# Shaping a nanobody against a DUF4440 protein

A tryptophan sits on a β-strand of the target, a DUF4440 domain-containing protein from Desulfovibrionaceae, amid phenylalanines, tyrosines and charged residues. The binder is a nanobody directed at this site. All structures and outcomes here are model predictions, untested at the bench.

Target sequence: MIDQDNAGKELRDKIEMYRESIIHADKPELAEQVWDTAPETSFIHPRGHERGWEAIRDNFYTKTMANTFSRRELRLTGEPIIHLYGDAAVAEFDWEFTATRRADNGERHTSGRESQIYVRRPGRGWRLVHVHYSGPAATA

Starting nanobody: EVQLQASGGGLVQAGGSLRLSCAASRSILRVYSAGWYRQAPGKQRELVASISSSGSTKYPDSVKGRFAISRDNAENTVYLQMNSLKPEDTAVYYCNTAHGFFDEFWGQGTQVTVSS

The predicted pose of the binder on its target:
């Protein structure tokens, strides 16, 4: 039987590890502890759709985070909202991203809105299976 | 695909002023950050001004107090006001916009030449 207090804490810890996987994208082992490293795992963002863990590792962590930026910071702008559905969970939060580009030492400072889906896996605990983010809400 | 068009460059005497414009092809500035960068021959491109979607600005010390970035969301345009220009400000100036982790769009450059 799933303990809902424990699940909420575990999911907040996974969200923190997600943050740290981005901050420390030069050392990818944290990302592999957060994500479900399966071909079904996916990441939708404004420029496209990374289908499968290998695409997420290569395009998000290696190409974008590690190779584009020399320093990265991700700050949540509020408490995550977490909803449990048995062995699945949805997390929703806003963020600010600050990074230094390797090419010109310029700063990237952006913000976004994110939904995450976690699934509890036997023997492995909660694993991130899907991320979708967009920018801040448009004002028209 | 977002297109950015930079304009307003030219030849100007030291001590003079120029205003650069960067027009976006779509209404994106309410959610995107923007920046101006410059590249002199043989040098790396460097940031000269940035503005976040919330309006926060940053400048390197080399231009602080002389350059001002602004934006007009209704016109989908980012501006760079350059005052007290010096010969070392001579460069091709580029604008960009950025969103999230992946999105970055660059304009074509506009030449600024400052004569002594």
């Amino acid at each position: 039987m799933i303990d809902q207090d424990n699940a909420g804490k575990e999911l907040r810890d996974k969200i923190e590890m997600y943050r740290e996987s981005i901050i420390h994208a030069d050392k990818p082992e944290l990302a592999e502890q957060v994500w479900d490293t399966a071909p079904e795992t996916s990441f939708i963002h404004p420029r496209g759709h990374e289908r499968g863990w290998e695409a997420i590792r290569d395009n998000f962590y290696t190409k974008t985070m590690a190779n584009t930026f020399s320093r990265r910071e991700l700050r949540l702008t509020g408490e995550p909202i977490i909803h449990l559905y048995g062995d699945a969970a949805v997390a929703e939060f806003d963020w600010e991203f600050t990074a230094t580009r390797r090419a010109d030492n310029g700063e990237r400072h952006t913000s976004g809105r994110e939904s995450q889906i976690y699934v509890r896996r036997p023997g492995r605990g909660w694993r991130l299976v899907h991320v979708h983010y967009s920018g801040p809400a448009a004002t028209a | 695909e977002v297109q950015l068009q930079a304009s307003g460059g030219g030849l100007v005497q030291a001590g003079g002023s120029l205003r650069l414009s960067c027009a976006a092809s779509r209404s994106i500035l309410r959610v995107y950050s923007a920046g101006w960068y410059r590249q002199a021959p043989g040098k790396q491109r460097e940031l000269v001004a940035s503005i976040s979607s919330s309006g926060s600005t940053k400048y390197p010390d080399s231009v602080k107090g002389r350059f001002a970035i602004s934006r007009d969301n209704a016109e989908n345009t980012v501006y760079l006001q350059m005052n007290s220009l010096k010969p070392e400000d001579t460069a091709v100036y580029y604008c960009n916009t950025a969103h999230g982790f992946f999105d970055e769009f660059w304009g074509q450059g506009t030449q600024v030449t400052v004569s002594s």

Numbering runs sequentially along each chain and follows no antibody scheme. Mutations are always in the binder. Initially, its CDR3 loop places F101 against the target's W95 and F102 against the target's F43 and H45. Each mutant is built on, and compared with, the best design so far.

## 1. F101Y and F105W

With F101Y and F105W in CDR3, the modelled interaction gets stronger, and both are kept. Y101 stays in the pocket lined by the target's F43, F60, M65, L74, W95, F97 and Y133, and adds hydrogen bonds to W95 and E114. Tyrosine seems suited to a greasy cavity with polar partners for its hydroxyl. W105 reaches the target's R47, whereas F105 has no lasting contact, so either mutation could contribute.

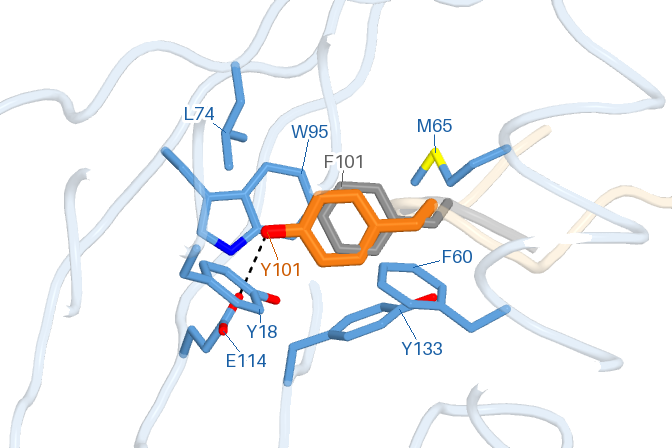
F101Y, with the old side chain gray and the new one orange, among target residues in blue, including W95, E114 and Y133. Dashes in these pictures mark polar contacts in a single prediction; only those that persist from model to model count as bonds in the text.

## 2. S53Y, A98E, H99G and D103E

Combining S53Y in CDR2 with A98E, H99G and D103E in CDR3 outperforms in silico, and all carry forward. Y53 trades hydrogen bonds with the target's S111 for contact with P136. E98 adds a salt bridge to the target's R101. G99 gives up histidine's contacts with the target's P46, S134 and G135, but its backbone bonds to R108. E103 also makes a backbone bond to R108, keeping the link to Y133 while losing H45 and R47. The loop may now fit better along the target's strand.

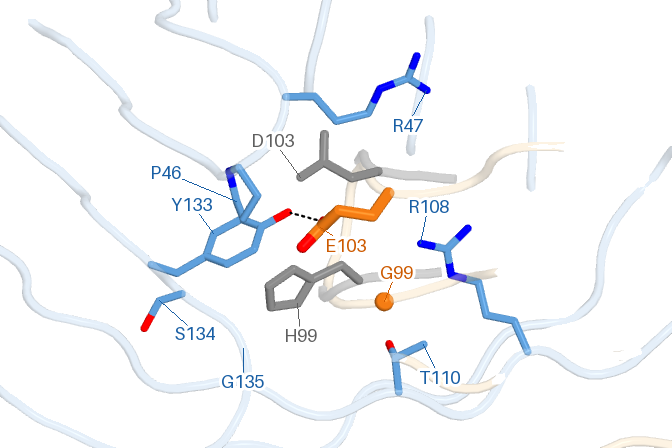
D103E and H99G near the target's P46, R108 and Y133.

## 3. L29F and S33H

The CDR1 pair L29F and S33H is predicted to be beneficial and joins the best design so far. Unlike the serine it replaces here, H33 hydrogen-bonds to the backbone of the target's H109 and leans on T110. Position 29 makes no stable target contact either way, so histidine is the more visible explanation, though it is not tested alone.

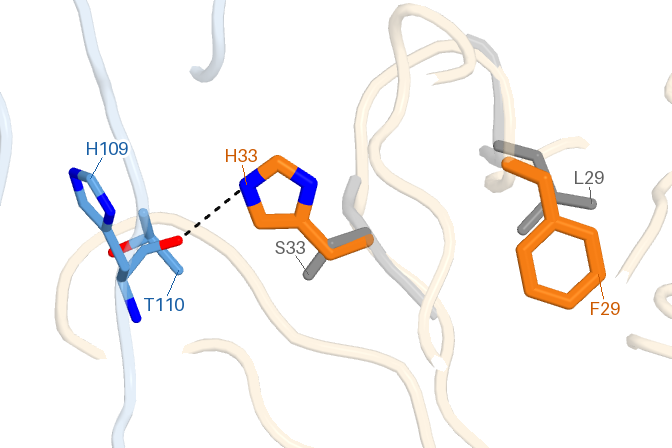
S33H and L29F, with the target's H109 and T110.

## 4. F102Y and E103Q

F102Y with E103Q comes out far behind in the prediction and is discarded. No reliable binding arrangement emerges. In the best design so far, F102 nestles among the target's F43, H45, R47, N59, F60, T64 and Y133. An added hydroxyl might not fit there, but the loss of E103's charge could also matter.

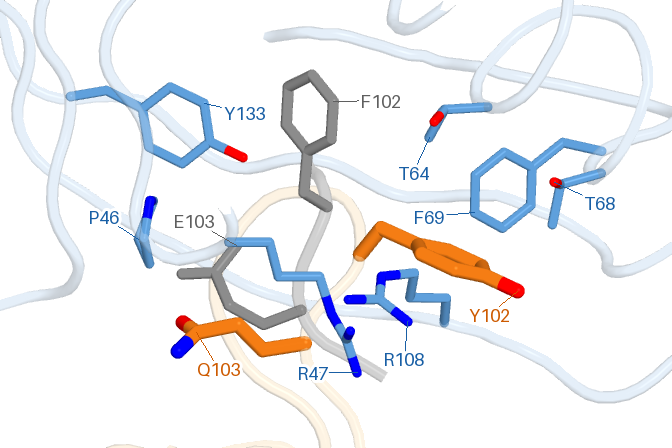
F102Y and E103Q near the target's R47, T64 and Y133.

## 5. E98A, G99R, Y101F and W105F

The mutant carrying E98A, G99R, Y101F and W105F underperforms in silico and is set aside. A98 loses the salt bridge to the target's R101, and R99 only grazes T110, without glycine's backbone bond to R108. F101 still occupies the pocket but cannot hydrogen-bond to W95 or E114, while F105 lets go of R47. Any of these losses could count.

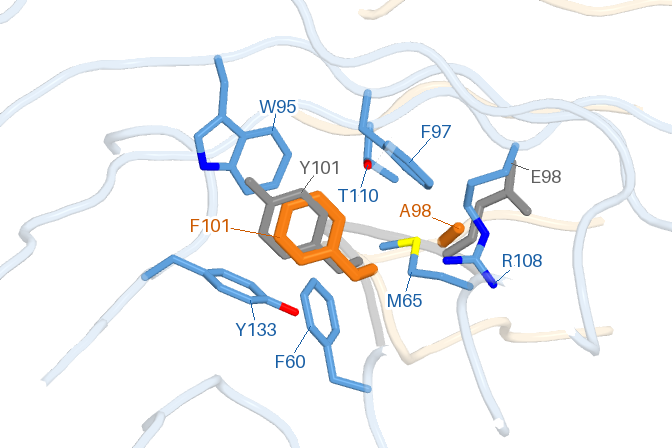
Y101F and E98A with the target's W95, F97 and R108.

## 6. Y32H and G100P

Y32H and G100P are predicted to be strongly deleterious, and neither is kept. The model cannot place this mutant with confidence. Y32 only brushes the target's P46, whereas the backbone of G100 bonds to R108 and T110. Proline lacks an amide hydrogen and restricts the backbone, making it the likelier culprit.

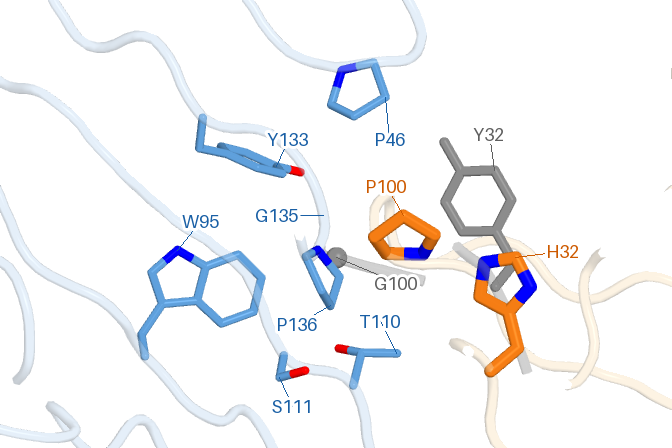
G100P and Y32H near the target's P46, T110 and S111.

## 7. F102L and E103D

After F102L and E103D, the modelled interaction is much weaker, so both are dropped. D103 reproduces glutamate's contacts. L102 still touches the target's H45, R47 and T64, but no longer lies against F43, N59, F60 or Y133. Leucine is hydrophobic, yet apparently no substitute for a broad, flat ring among these aromatic neighbours.

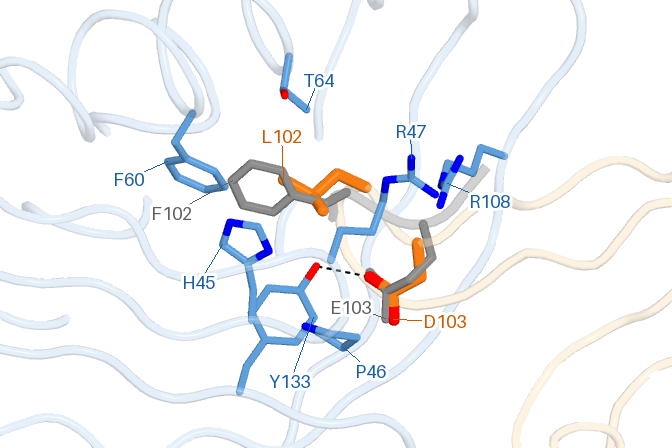
F102L and E103D beside the target's H45, F60 and Y133.

## 8. G99D and G100A

G99D plus G100A underperforms badly in silico, has no dependable pose, and is not retained. The two glycines it replaces hold their backbone against the target's R108, with G100 also bonding to T110. Side chains may crowd this close approach or disfavor the loop's shape.

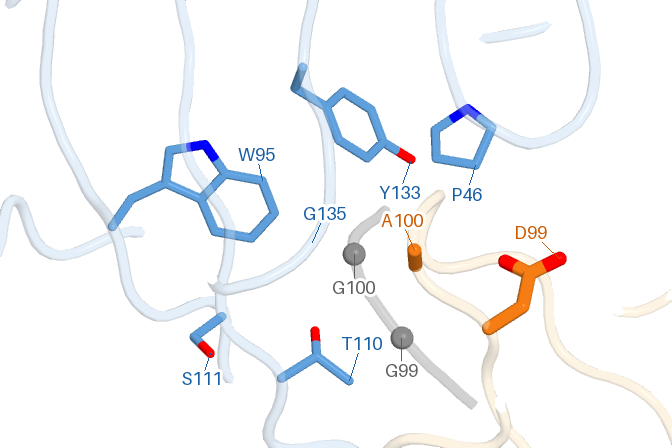
G100A and G99D, overlaid on the earlier design's pose, near the target's W95, T110 and S111.

## 9. G99E and W105F

The prediction puts G99E with W105F far behind, leaving the best design so far unchanged. E99 touches the target's P46 but forfeits the backbone bond to R108, while F105 keeps contact with R47 this time. That points tentatively to position 99, where arginine also lacks the bond.

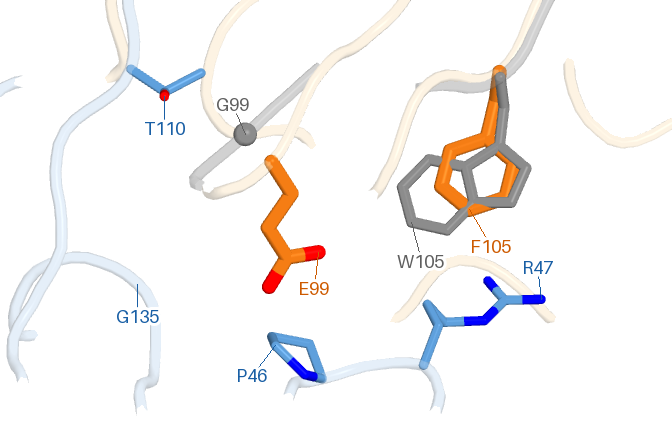
G99E and W105F with the target's P46, R47 and T110.

## 10. H33Q and E103M

H33Q and E103M greatly weaken the modelled interaction and are left behind. Q33 bonds to the target's backbone at E107 and H109 but loses contact with T110. M103 retains the target's P46 and R108, yet loses Y133 altogether. Methionine is a poor replacement for a carboxylate as a partner for tyrosine's hydroxyl, which may explain part of the decline.

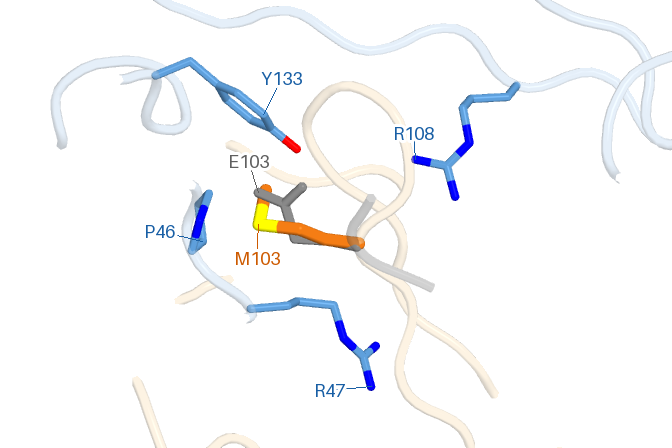
E103M beside the target's P46, R108 and Y133.

## 11. Y32N, H33I, F102P and E104V

Together, Y32N, H33I, F102P and E104V are predicted to be highly deleterious, and none survives. The complex is too uncertain for its contacts to be read. The mutations remove H33's polar ring, F102's aromatic ring and the charge behind E104's salt bridge to the target's R108, so no single cause stands out.

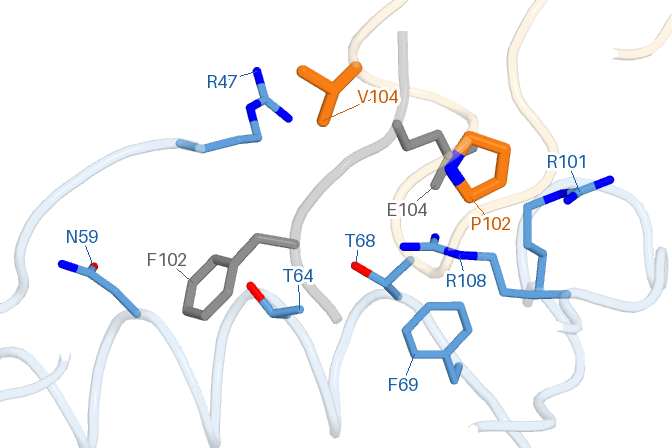
F102P and E104V, overlaid on the earlier design's pose, near the target's R47, T64 and R108.

## 12. F102Y and E103L

Pairing F102Y with E103L falls far behind in the prediction and is abandoned. As in mutant 4, no convincing pose appears. Both mutants add a hydroxyl at 102 and remove the acid at 103, so they cannot separate those effects.

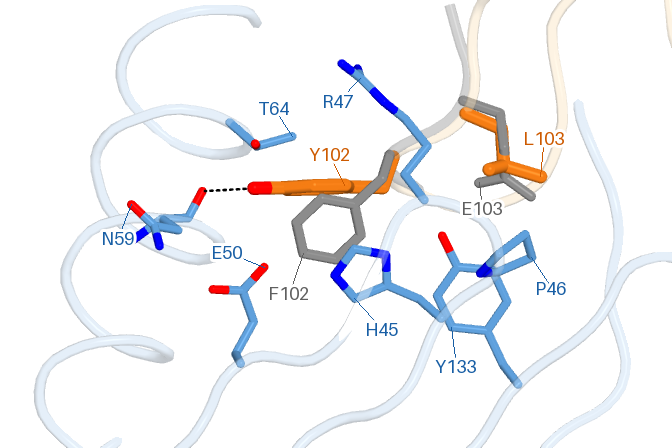
F102Y and E103L near the target's H45, E50 and Y133.

## 13. Y53V, E98T, Y101R and F102L

The set Y53V, E98T, Y101R and F102L underperforms by a wide margin in silico and goes no further. V53 loses the target's P136, T98 loses the salt bridge to the target's R101, and L102 again misses F43. The binder's new arginine at 101 forms a salt bridge with the target's E114 and a hydrogen bond with Y18, but loses the hydrogen bond to W95. Attractive new polar contacts need not offset losses nearby.

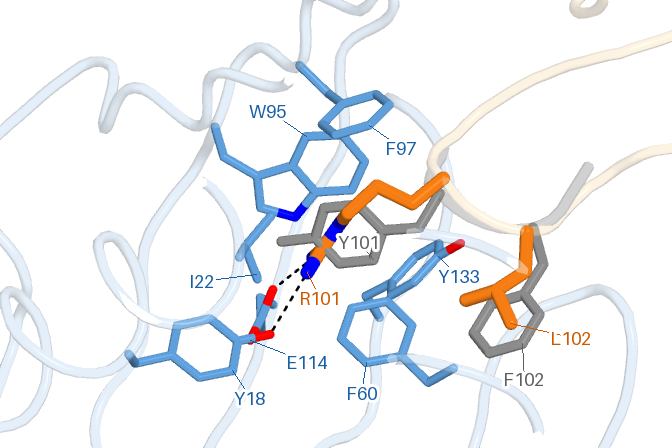
Y101R and F102L among the target's Y18, W95 and E114.

## 14. V31M, G100I, F102S and E104D

With V31M, G100I, F102S and E104D, the predicted interaction is far weaker, and the mutant is dropped. No trustworthy pose remains. V31 ordinarily touches the target's A138, and E104 pairs with R108. More suggestively, isoleucine adds bulk where G100 hugs the target, while serine would leave F102's niche largely empty.

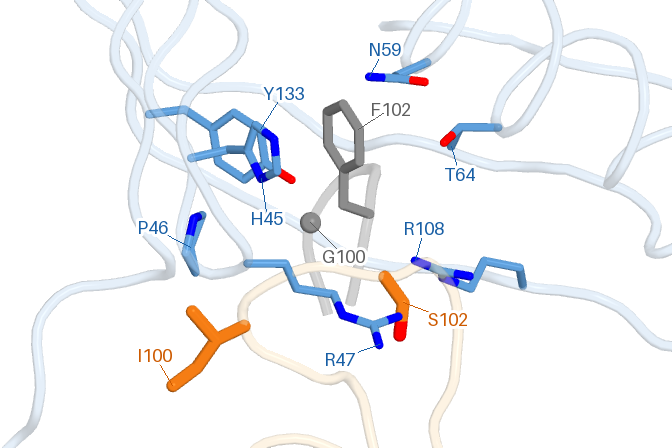
F102S and G100I, overlaid on the earlier design's pose, near the target's H45, R108 and Y133.

## 15. E98A and Y101F

E98A and Y101F come out behind in the prediction, so E98 and Y101 stay. The salt bridge to the target's R101 disappears, as do the hydrogen bonds to W95 and E114. This half of mutant 5 is enough to do harm, supporting the value of those polar contacts without saying which matters more.

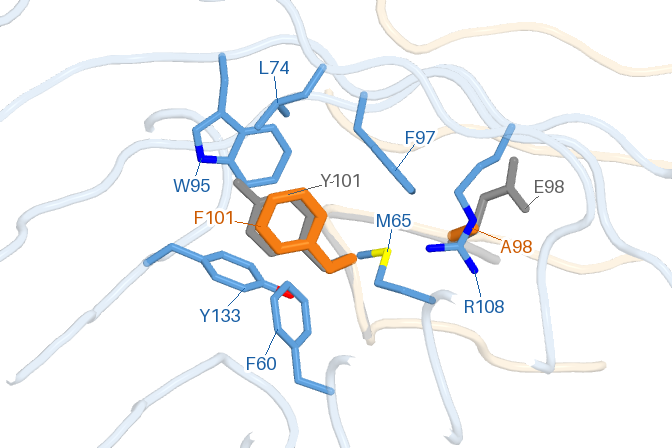
Y101F and E98A with the target's F60, W95 and R108.

## 16. I28V and S52T

I28V in CDR1 and S52T in CDR2 outperform in silico, and both are adopted. Neither position holds a steady contact with the target before or after, so the contacts do not explain the gain.

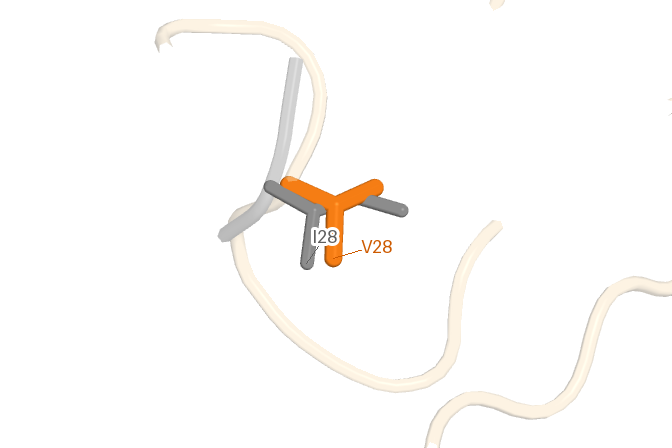
I28V, with no target residue close enough to be drawn.

## What this target wants

Mutant 16 is the best overall, far ahead of the starting nanobody in the prediction and with a confidently modelled interface.

Final sequence: EVQLQASGGGLVQAGGSLRLSCAASRSVFRVYHAGWYRQAPGKQRELVASITYSGSTKYPDSVKGRFAISRDNAENTVYLQMNSLKPEDTAVYYCNTEGGYFEEWWGQGTQVTVSS

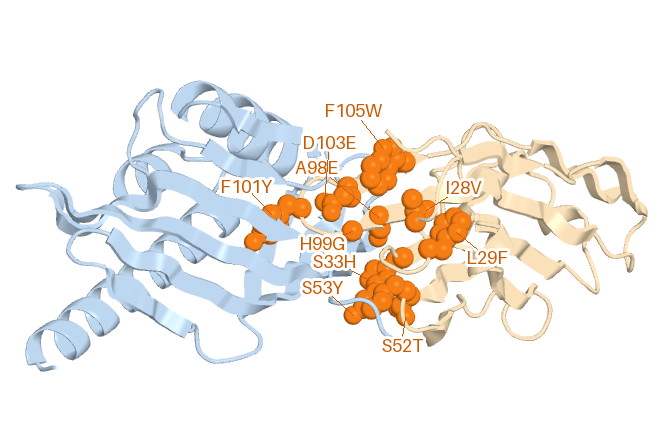
The final complex, with the target pale blue, the binder pale orange and side chains that differ from the start as orange spheres.

The predictions favor an interface carried by CDR3. They prefer tyrosine at 101, filling the hydrophobic pocket while bonding to the target's W95 and E114, and phenylalanine at 102, against F43, H45 and F60. Glycines at 99 and 100 let the backbone bond along the target's R108 and T110.

Around this core, the favored design uses acids: E98 pairs with the target's R101, E103 bonds to Y133, and E104 pairs with R108. The binder's W105 and Y53 add ring contacts with the target's R47 and P136, while framework residues Y37 and R45 engage the target's R101 and D104.

The predictions argue against replacing F102, adding a side chain at 100, putting a charge at 99, or stripping the polar groups from 98, 101 and 103. Because every mutant changes several positions, these preferences are inferences from combinations.